Fitting a helical minibinder to a Vibrio glycosyltransferase

The binding site on this glycosyltransferase, from an unclassified Vibrio, mixes nonpolar side chains with charged groups and exposed backbone. Covering nonpolar surface is generally favorable, but a polar group stripped of water needs a new partner. A binder, here a three-helix protein of 63 residues, has to reconcile these demands.

Target sequence: VLYWGHHYTVSISEKVQEELVKFMPRYQHKYRVVHNGVDLNRFPMTAKQAHDLSEKATINIGMVGRLHEHKDHETLIHAIAKLPECYHLHLAGDGERKASLQRLAQSLNVLSRVHFHGVVSDIPLFLSDMDIYVQSSHVEGFGLAAVEAMAAGLPVLSSDVPGLDEVTGSSEYLFEVGDSNLLAQKVAELCED

Starting binder sequence: SPSRRQRRRFRSLLRALVKIMMREPPGFTEEEAEEILRLLIRLGLSPEEIFETVREIVEILSQ

All structures, and all judgments of whether an edit helps, harms or preserves binding, are computed rather than measured. Each design is made from and compared with the template, meaning the best design so far, initially the starting binder. Edits always refer to binder residues.

After Arg55→Tyr, predicted binding to the target is reduced. The arginine, in helix 3, has no consistent target partner, and the tyrosine design cannot be placed reliably on the target. The contacts do not explain this loss.

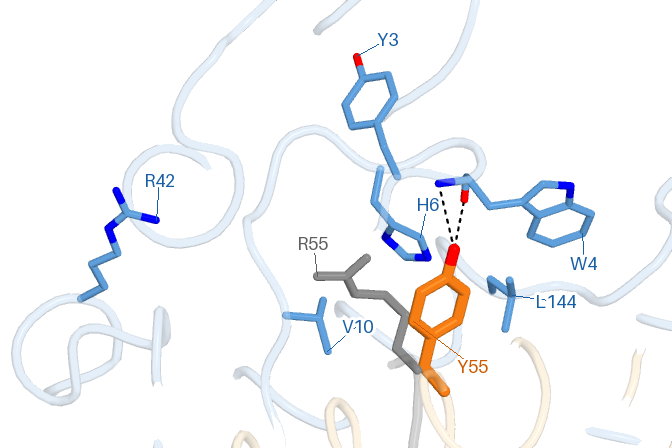
Arg55→Tyr near target Tyr3, Trp4, His6 and Leu144, with the old side chain gray, the new one orange and target residues blue. Only one of the repeated predictions is pictured each time, with dashes for its possible hydrogen bonds; the discussion ignores those that don't recur across predictions.

With Leu13→Val, modelled binding deteriorates. The leucine extends from helix 1 onto target Met150 and Ala151, while the variant has no well-defined binding geometry. Valine is shorter and less suited to helices, so it may fail to reach this nonpolar patch.

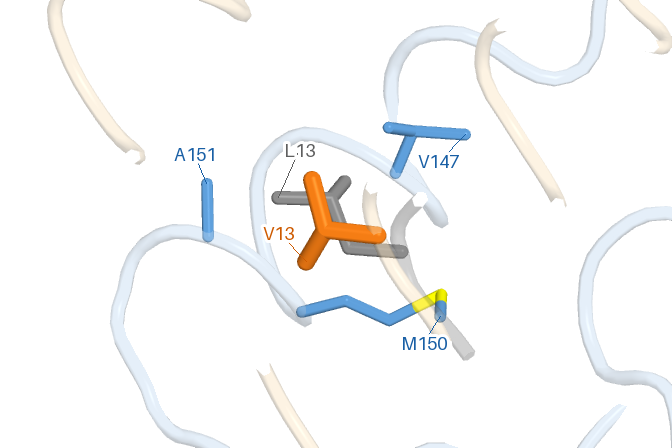
Leu13→Val beside target Val147, Met150 and Ala151.

Following Gln6→Trp, the binder is expected to bind about as tightly as the template. The helix 1 glutamine hydrogen-bonds to the backbone of target Lys48. Tryptophan only grazes target Ala50, and binder Phe28 loses contact with target Tyr27. The large ring apparently finds little to cover, and the edit is not kept.

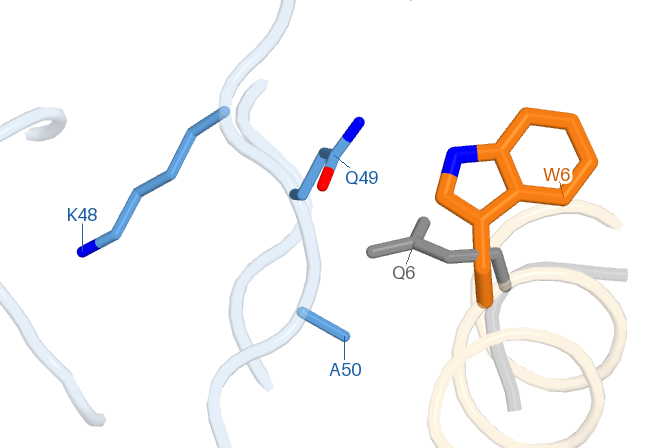
Gln6→Trp beside target Lys48, Gln49 and Ala50.

With Ala16→Val applied, binding is predicted to weaken. This helix 1 alanine rests against target Val147 and Val167. No dependable complex emerges for the variant, but a plausible reading is that space suited to a methyl group cannot take a branched side chain.

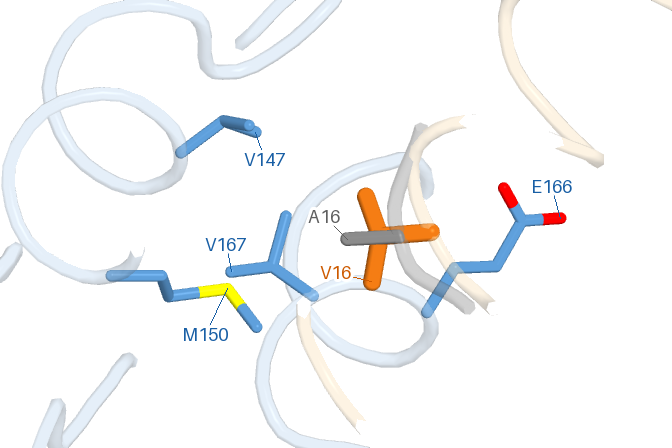
Ala16→Val among target Val147, Met150, Glu166 and Val167.

Once Arg23→Lys/Leu39→Asn is made, the computed interaction is undermined. In the template, loop residue Arg23 hydrogen-bonds to the target backbone at Gly141, Phe142 and Gly163, lies against Phe142 and forms a salt bridge with Glu166. Binder Leu39, in helix 2, contacts target Glu19 and Leu20. The variant's placement is uncertain, and either edit could be responsible: lysine keeps the charge without arginine's spread of hydrogen-bond donors, and asparagine sacrifices nonpolar surface.

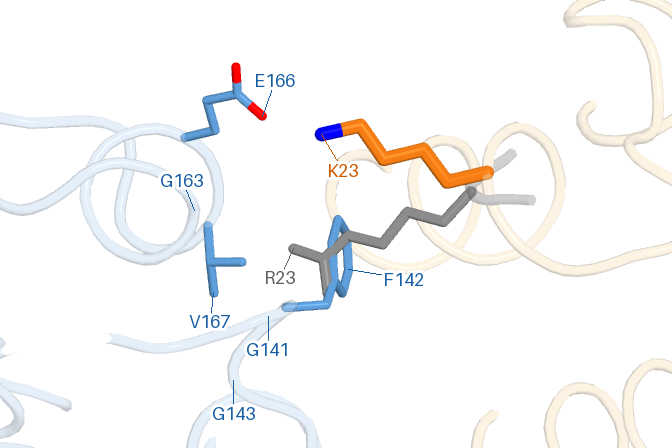
Arg23→Lys near target Gly141, Phe142, Gly163 and Glu166.

Introduced alone, Leu39→Lys gives a lower predicted affinity. Lysine might seem a natural partner for target Glu19, but no reliable structure supports that pairing. Losing leucine's nonpolar contact with target Glu19 and Leu20 may cost more than the charge returns.

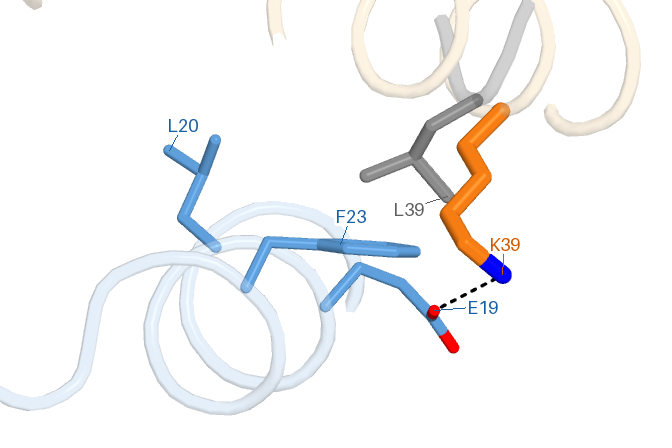
Leu39→Lys beside target Glu19, Leu20 and Phe23.

Binding after Leu17→Phe is predicted to be reduced. The helix 1 leucine touches target Val147, and the variant settles into no clear arrangement. Both side chains are hydrophobic, so the likelier difficulty is the ring's size or rigidity. The starting binder remains the template.

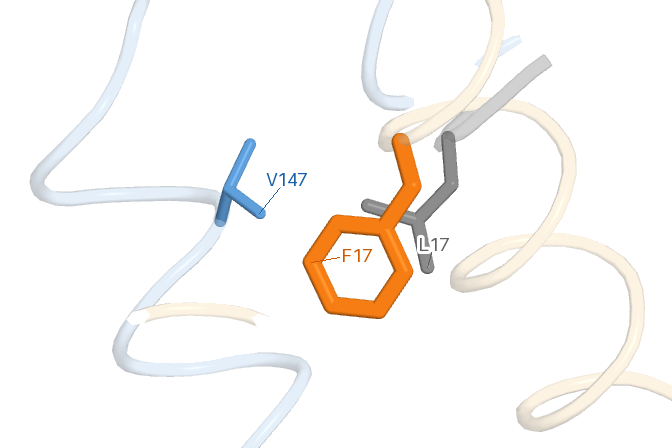
Leu17→Phe beside target Val147.

After Glu48→Tyr, modelled binding improves greatly. The helix 3 glutamate lies against target Phe43 and Ala151. Tyrosine contacts target Pro124, Glu148, Ala151 and Ala152, and hydrogen-bonds to Glu148. It probably helps by covering nonpolar surface while replacing a negative charge near the target's carboxylate with a donor. This design becomes the template.

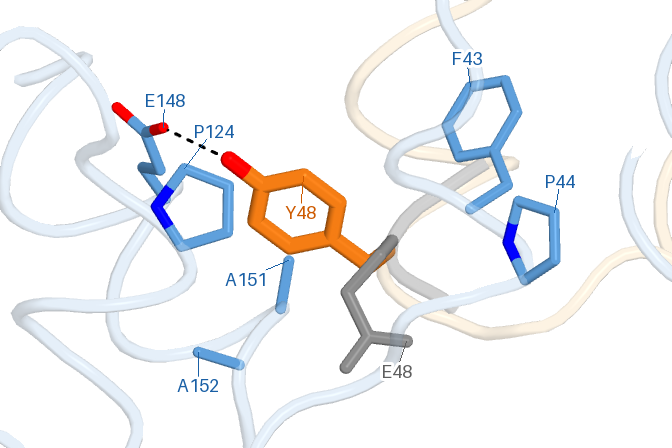
Glu48→Tyr among target Phe43, Pro124, Glu148, Ala151 and Ala152.

Following Glu35→Asn/Ile60→Val, the binder is expected to bind less tightly. Position 35, in helix 2, touches target Phe23 either way, but the shorter valine in helix 3 keeps little of isoleucine's contact with target Lys30. Elsewhere the binder's loop gains some packing, while its Arg23 loses a hydrogen bond and its Leu17 parts from target Val147. The effects of the two edits cannot be separated.

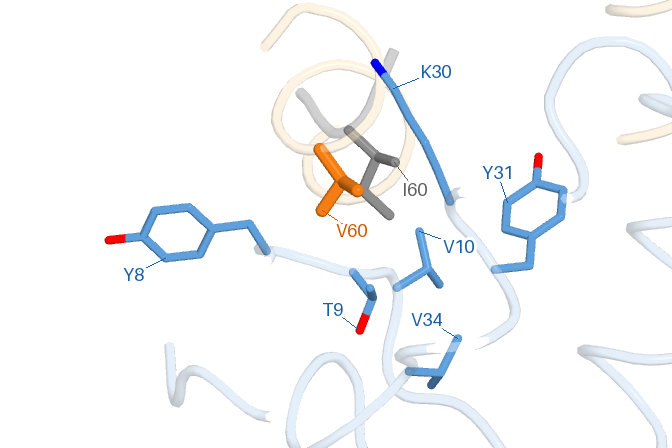
Ile60→Val near target Lys30, Tyr31 and Val34.

With Arg23→Tyr/Leu61→Tyr applied, computed binding is reduced. Binder Tyr23 still meets target Phe142 but lacks arginine's backbone hydrogen bonds and its salt bridge to target Glu166. In helix 3, Leu61 touches target Tyr27 and Lys30, whereas Tyr61 hydrogen-bonds to the target backbone at Met24, Arg26 and Tyr27. The binder shifts, and the new bonds apparently do not repay the losses.

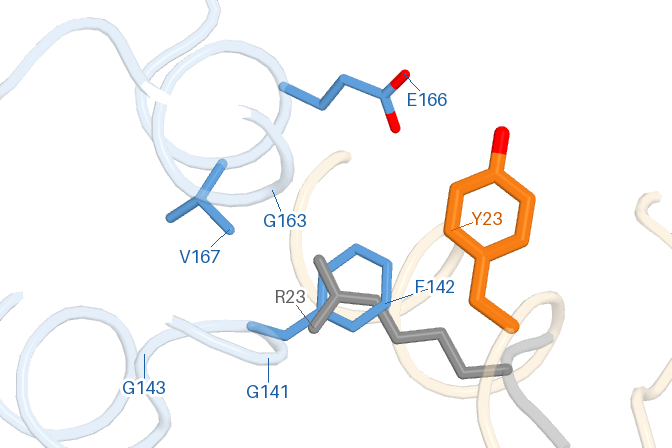
Arg23→Tyr near target Gly141, Phe142, Gly163 and Glu166.

Once Ile20→Thr/Glu32→Ala is made, the predicted interaction is severely undermined. Ile20, in helix 1, covers target Leu144 and Val147, while Glu32, in helix 2, merely brushes target Phe23 and Arg26. Placing a small polar threonine against nonpolar surface is the likelier cause, though neither edit is tested alone and the variant yields no trustworthy complex.

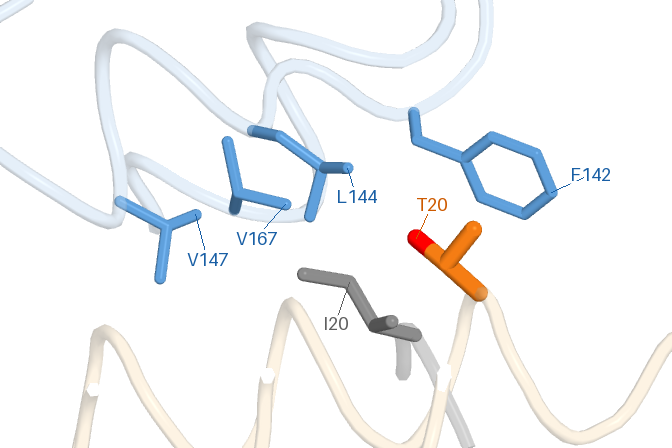
Ile20→Thr, overlaid on the template's pose, with target Phe142, Leu144, Val147 and Val167.

Introduced into helix 1, Arg9→Ile gives an improved predicted affinity. The template's arginine contacts only target Pro155, whereas isoleucine nestles against Met150, Gly153, Leu154 and Pro155. A compact hydrophobic group seems to suit this uncharged patch. The binder also shifts, its Arg5 gaining hydrogen bonds to the backbone of target Leu190 and Asp193, although some contacts elsewhere lapse. The template now carries Ile9 and Tyr48.

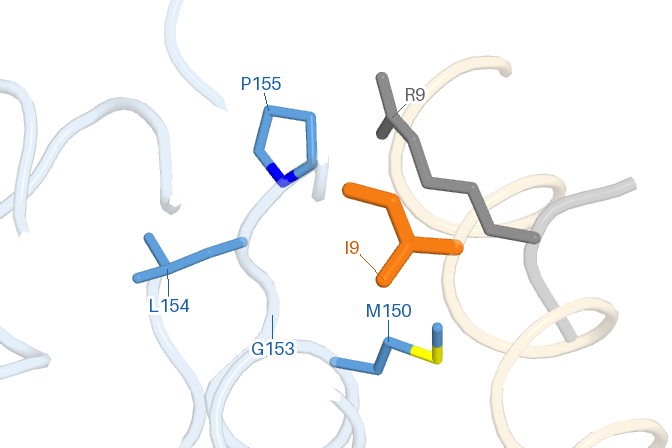
Arg9→Ile beside target Met150, Gly153, Leu154 and Pro155.

After Ile9→Thr/Glu59→Val, predicted binding is sharply reduced. Threonine retains target Met150 and Gly153 but loses Leu154 and Pro155, and the binder moves. Position 59, in helix 3, makes no lasting target contact in either form. Suspicion therefore falls on the lost packing at position 9, although valine could also destabilize its helix.

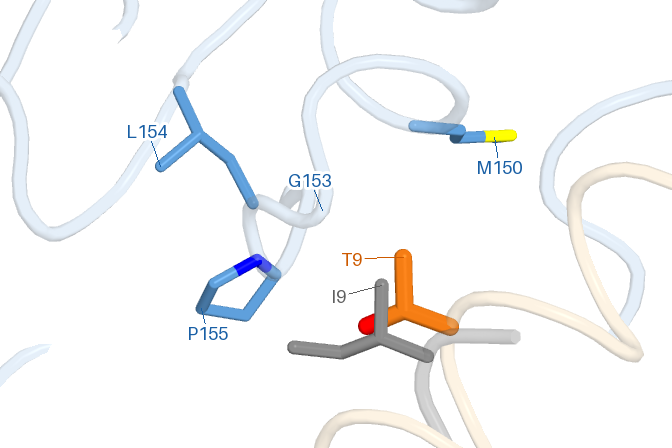
Ile9→Thr beside target Met150, Gly153, Leu154 and Pro155.

With Arg55→Trp/Leu61→Trp, modelled binding deteriorates. Position 55, previously unengaged, reaches target Leu144, and position 61 adds target Arg26 and Lys30 to its contact with Tyr27. Along the same helix, however, binder Glu49 and Glu52 lose target Phe43. The bulky rings may gain local contacts at the expense of how helix 3 sits.

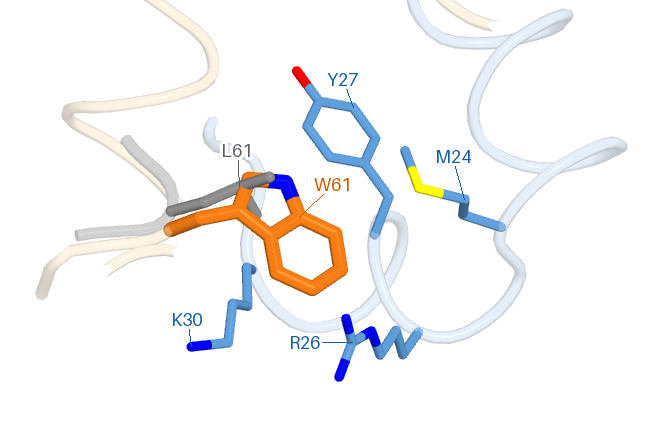
Leu61→Trp near target Met24, Arg26, Tyr27 and Lys30.

Following Ile20→Tyr/Leu39→Ile, the binder is expected to bind more tightly. Position 20 trades target Val147 and Val167 for Phe142 and Leu144, plausibly benefiting from contact between aromatic rings. Position 39 keeps target Glu19 and adds Phe23, while nearby binder Ile36 gains target Phe23 and Met24. The credit belongs to the pair, and both edits join the template.

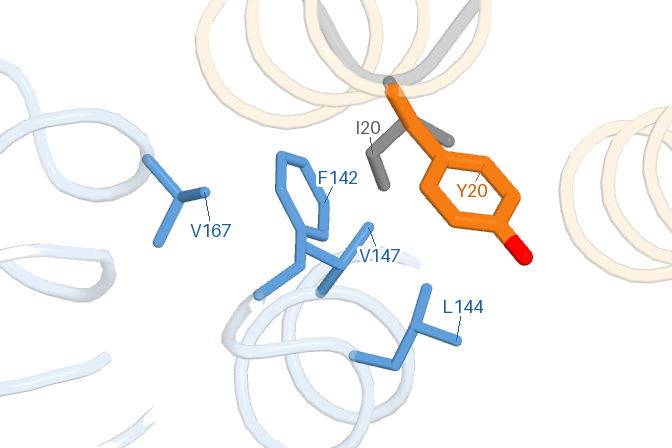
Ile20→Tyr among target Phe142, Leu144, Val147 and Val167.

With Glu56→Met applied, computed binding is roughly maintained. This helix 3 position exchanges target Val34 for Val38, which looks like an even trade despite the added hydrophobicity. The template keeps its glutamate.

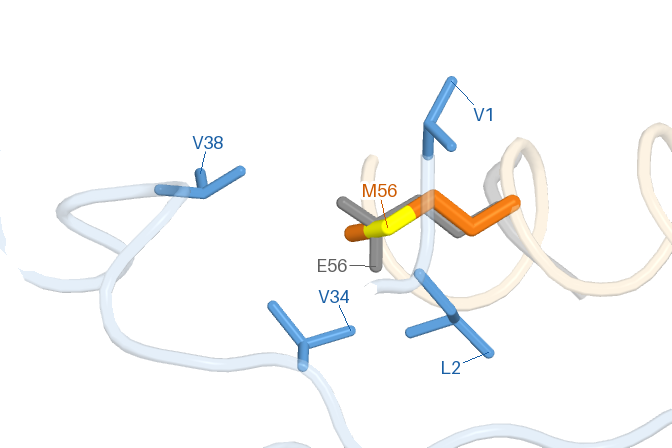
Glu56→Met near target Val34 and Val38.

Once Pro47→Phe is made, the predicted interaction weakens. Phenylalanine preserves proline's contact with target Ala151 and adds target Ala47, but binder Glu56 loses target Val34. Proline may help set the start of helix 3, though the contacts alone give no clear explanation. The edit is dropped.

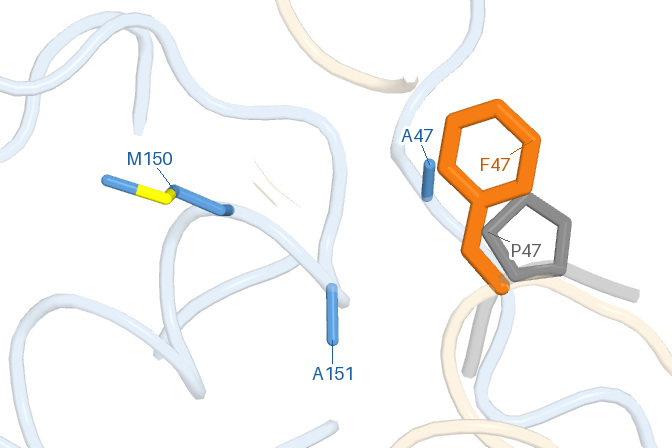
Pro47→Phe beside target Ala47, Met150 and Ala151.

The best design overall carries Arg9→Ile/Ile20→Tyr/Leu39→Ile/Glu48→Tyr. It is predicted to bind far better than the starting binder, with a confidently modelled interface.

Its sequence: SPSRRQRRIFRSLLRALVKYMMREPPGFTEEEAEEILRILIRLGLSPYEIFETVREIVEILSQ

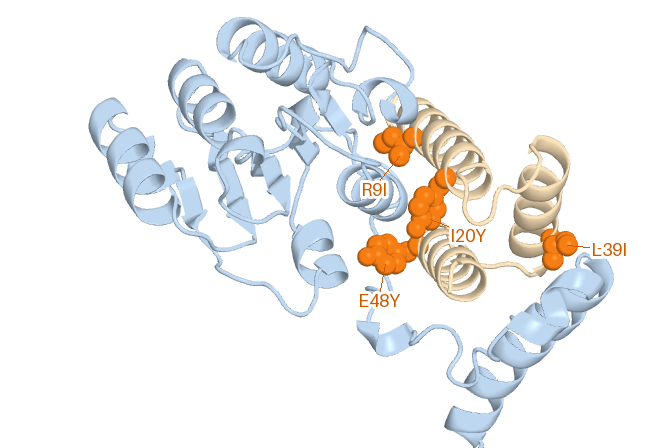
The whole final complex, with the target pale blue, the binder pale orange and side chains that differ from the start as orange spheres.

Against this target, the predictions favor closely fitted nonpolar side chains along binder helix 1: Ile9, Leu13, a small Ala16 and Leu17, covering the surface around target Val147, Met150 and Pro155. On helix 2 they favor an aliphatic residue at position 39, which works with Ile36, Leu40 and Leu43 against the target helix bearing Val16 to Phe23.

They also favor aromatic and polar groups that have specific partners. Binder Tyr48 both packs and hydrogen-bonds at target Glu148, and is the most helpful single edit. Binder Tyr20, assessed only alongside Ile39, meets target Phe142, and binder Arg23 supplies hydrogen bonding to the target backbone near Gly141.

The predictions argue against shortening Leu13, enlarging Ala16 or Leu17, and putting aromatic rings at binder positions 47 or 55. Less certainly, since the evidence comes mostly from paired edits, they disfavor replacing Arg23, a ring at position 61, threonine at 9 or 20, and polar residues at 39. Extra contacts are worth seeking only where the rest of the interface can accommodate them.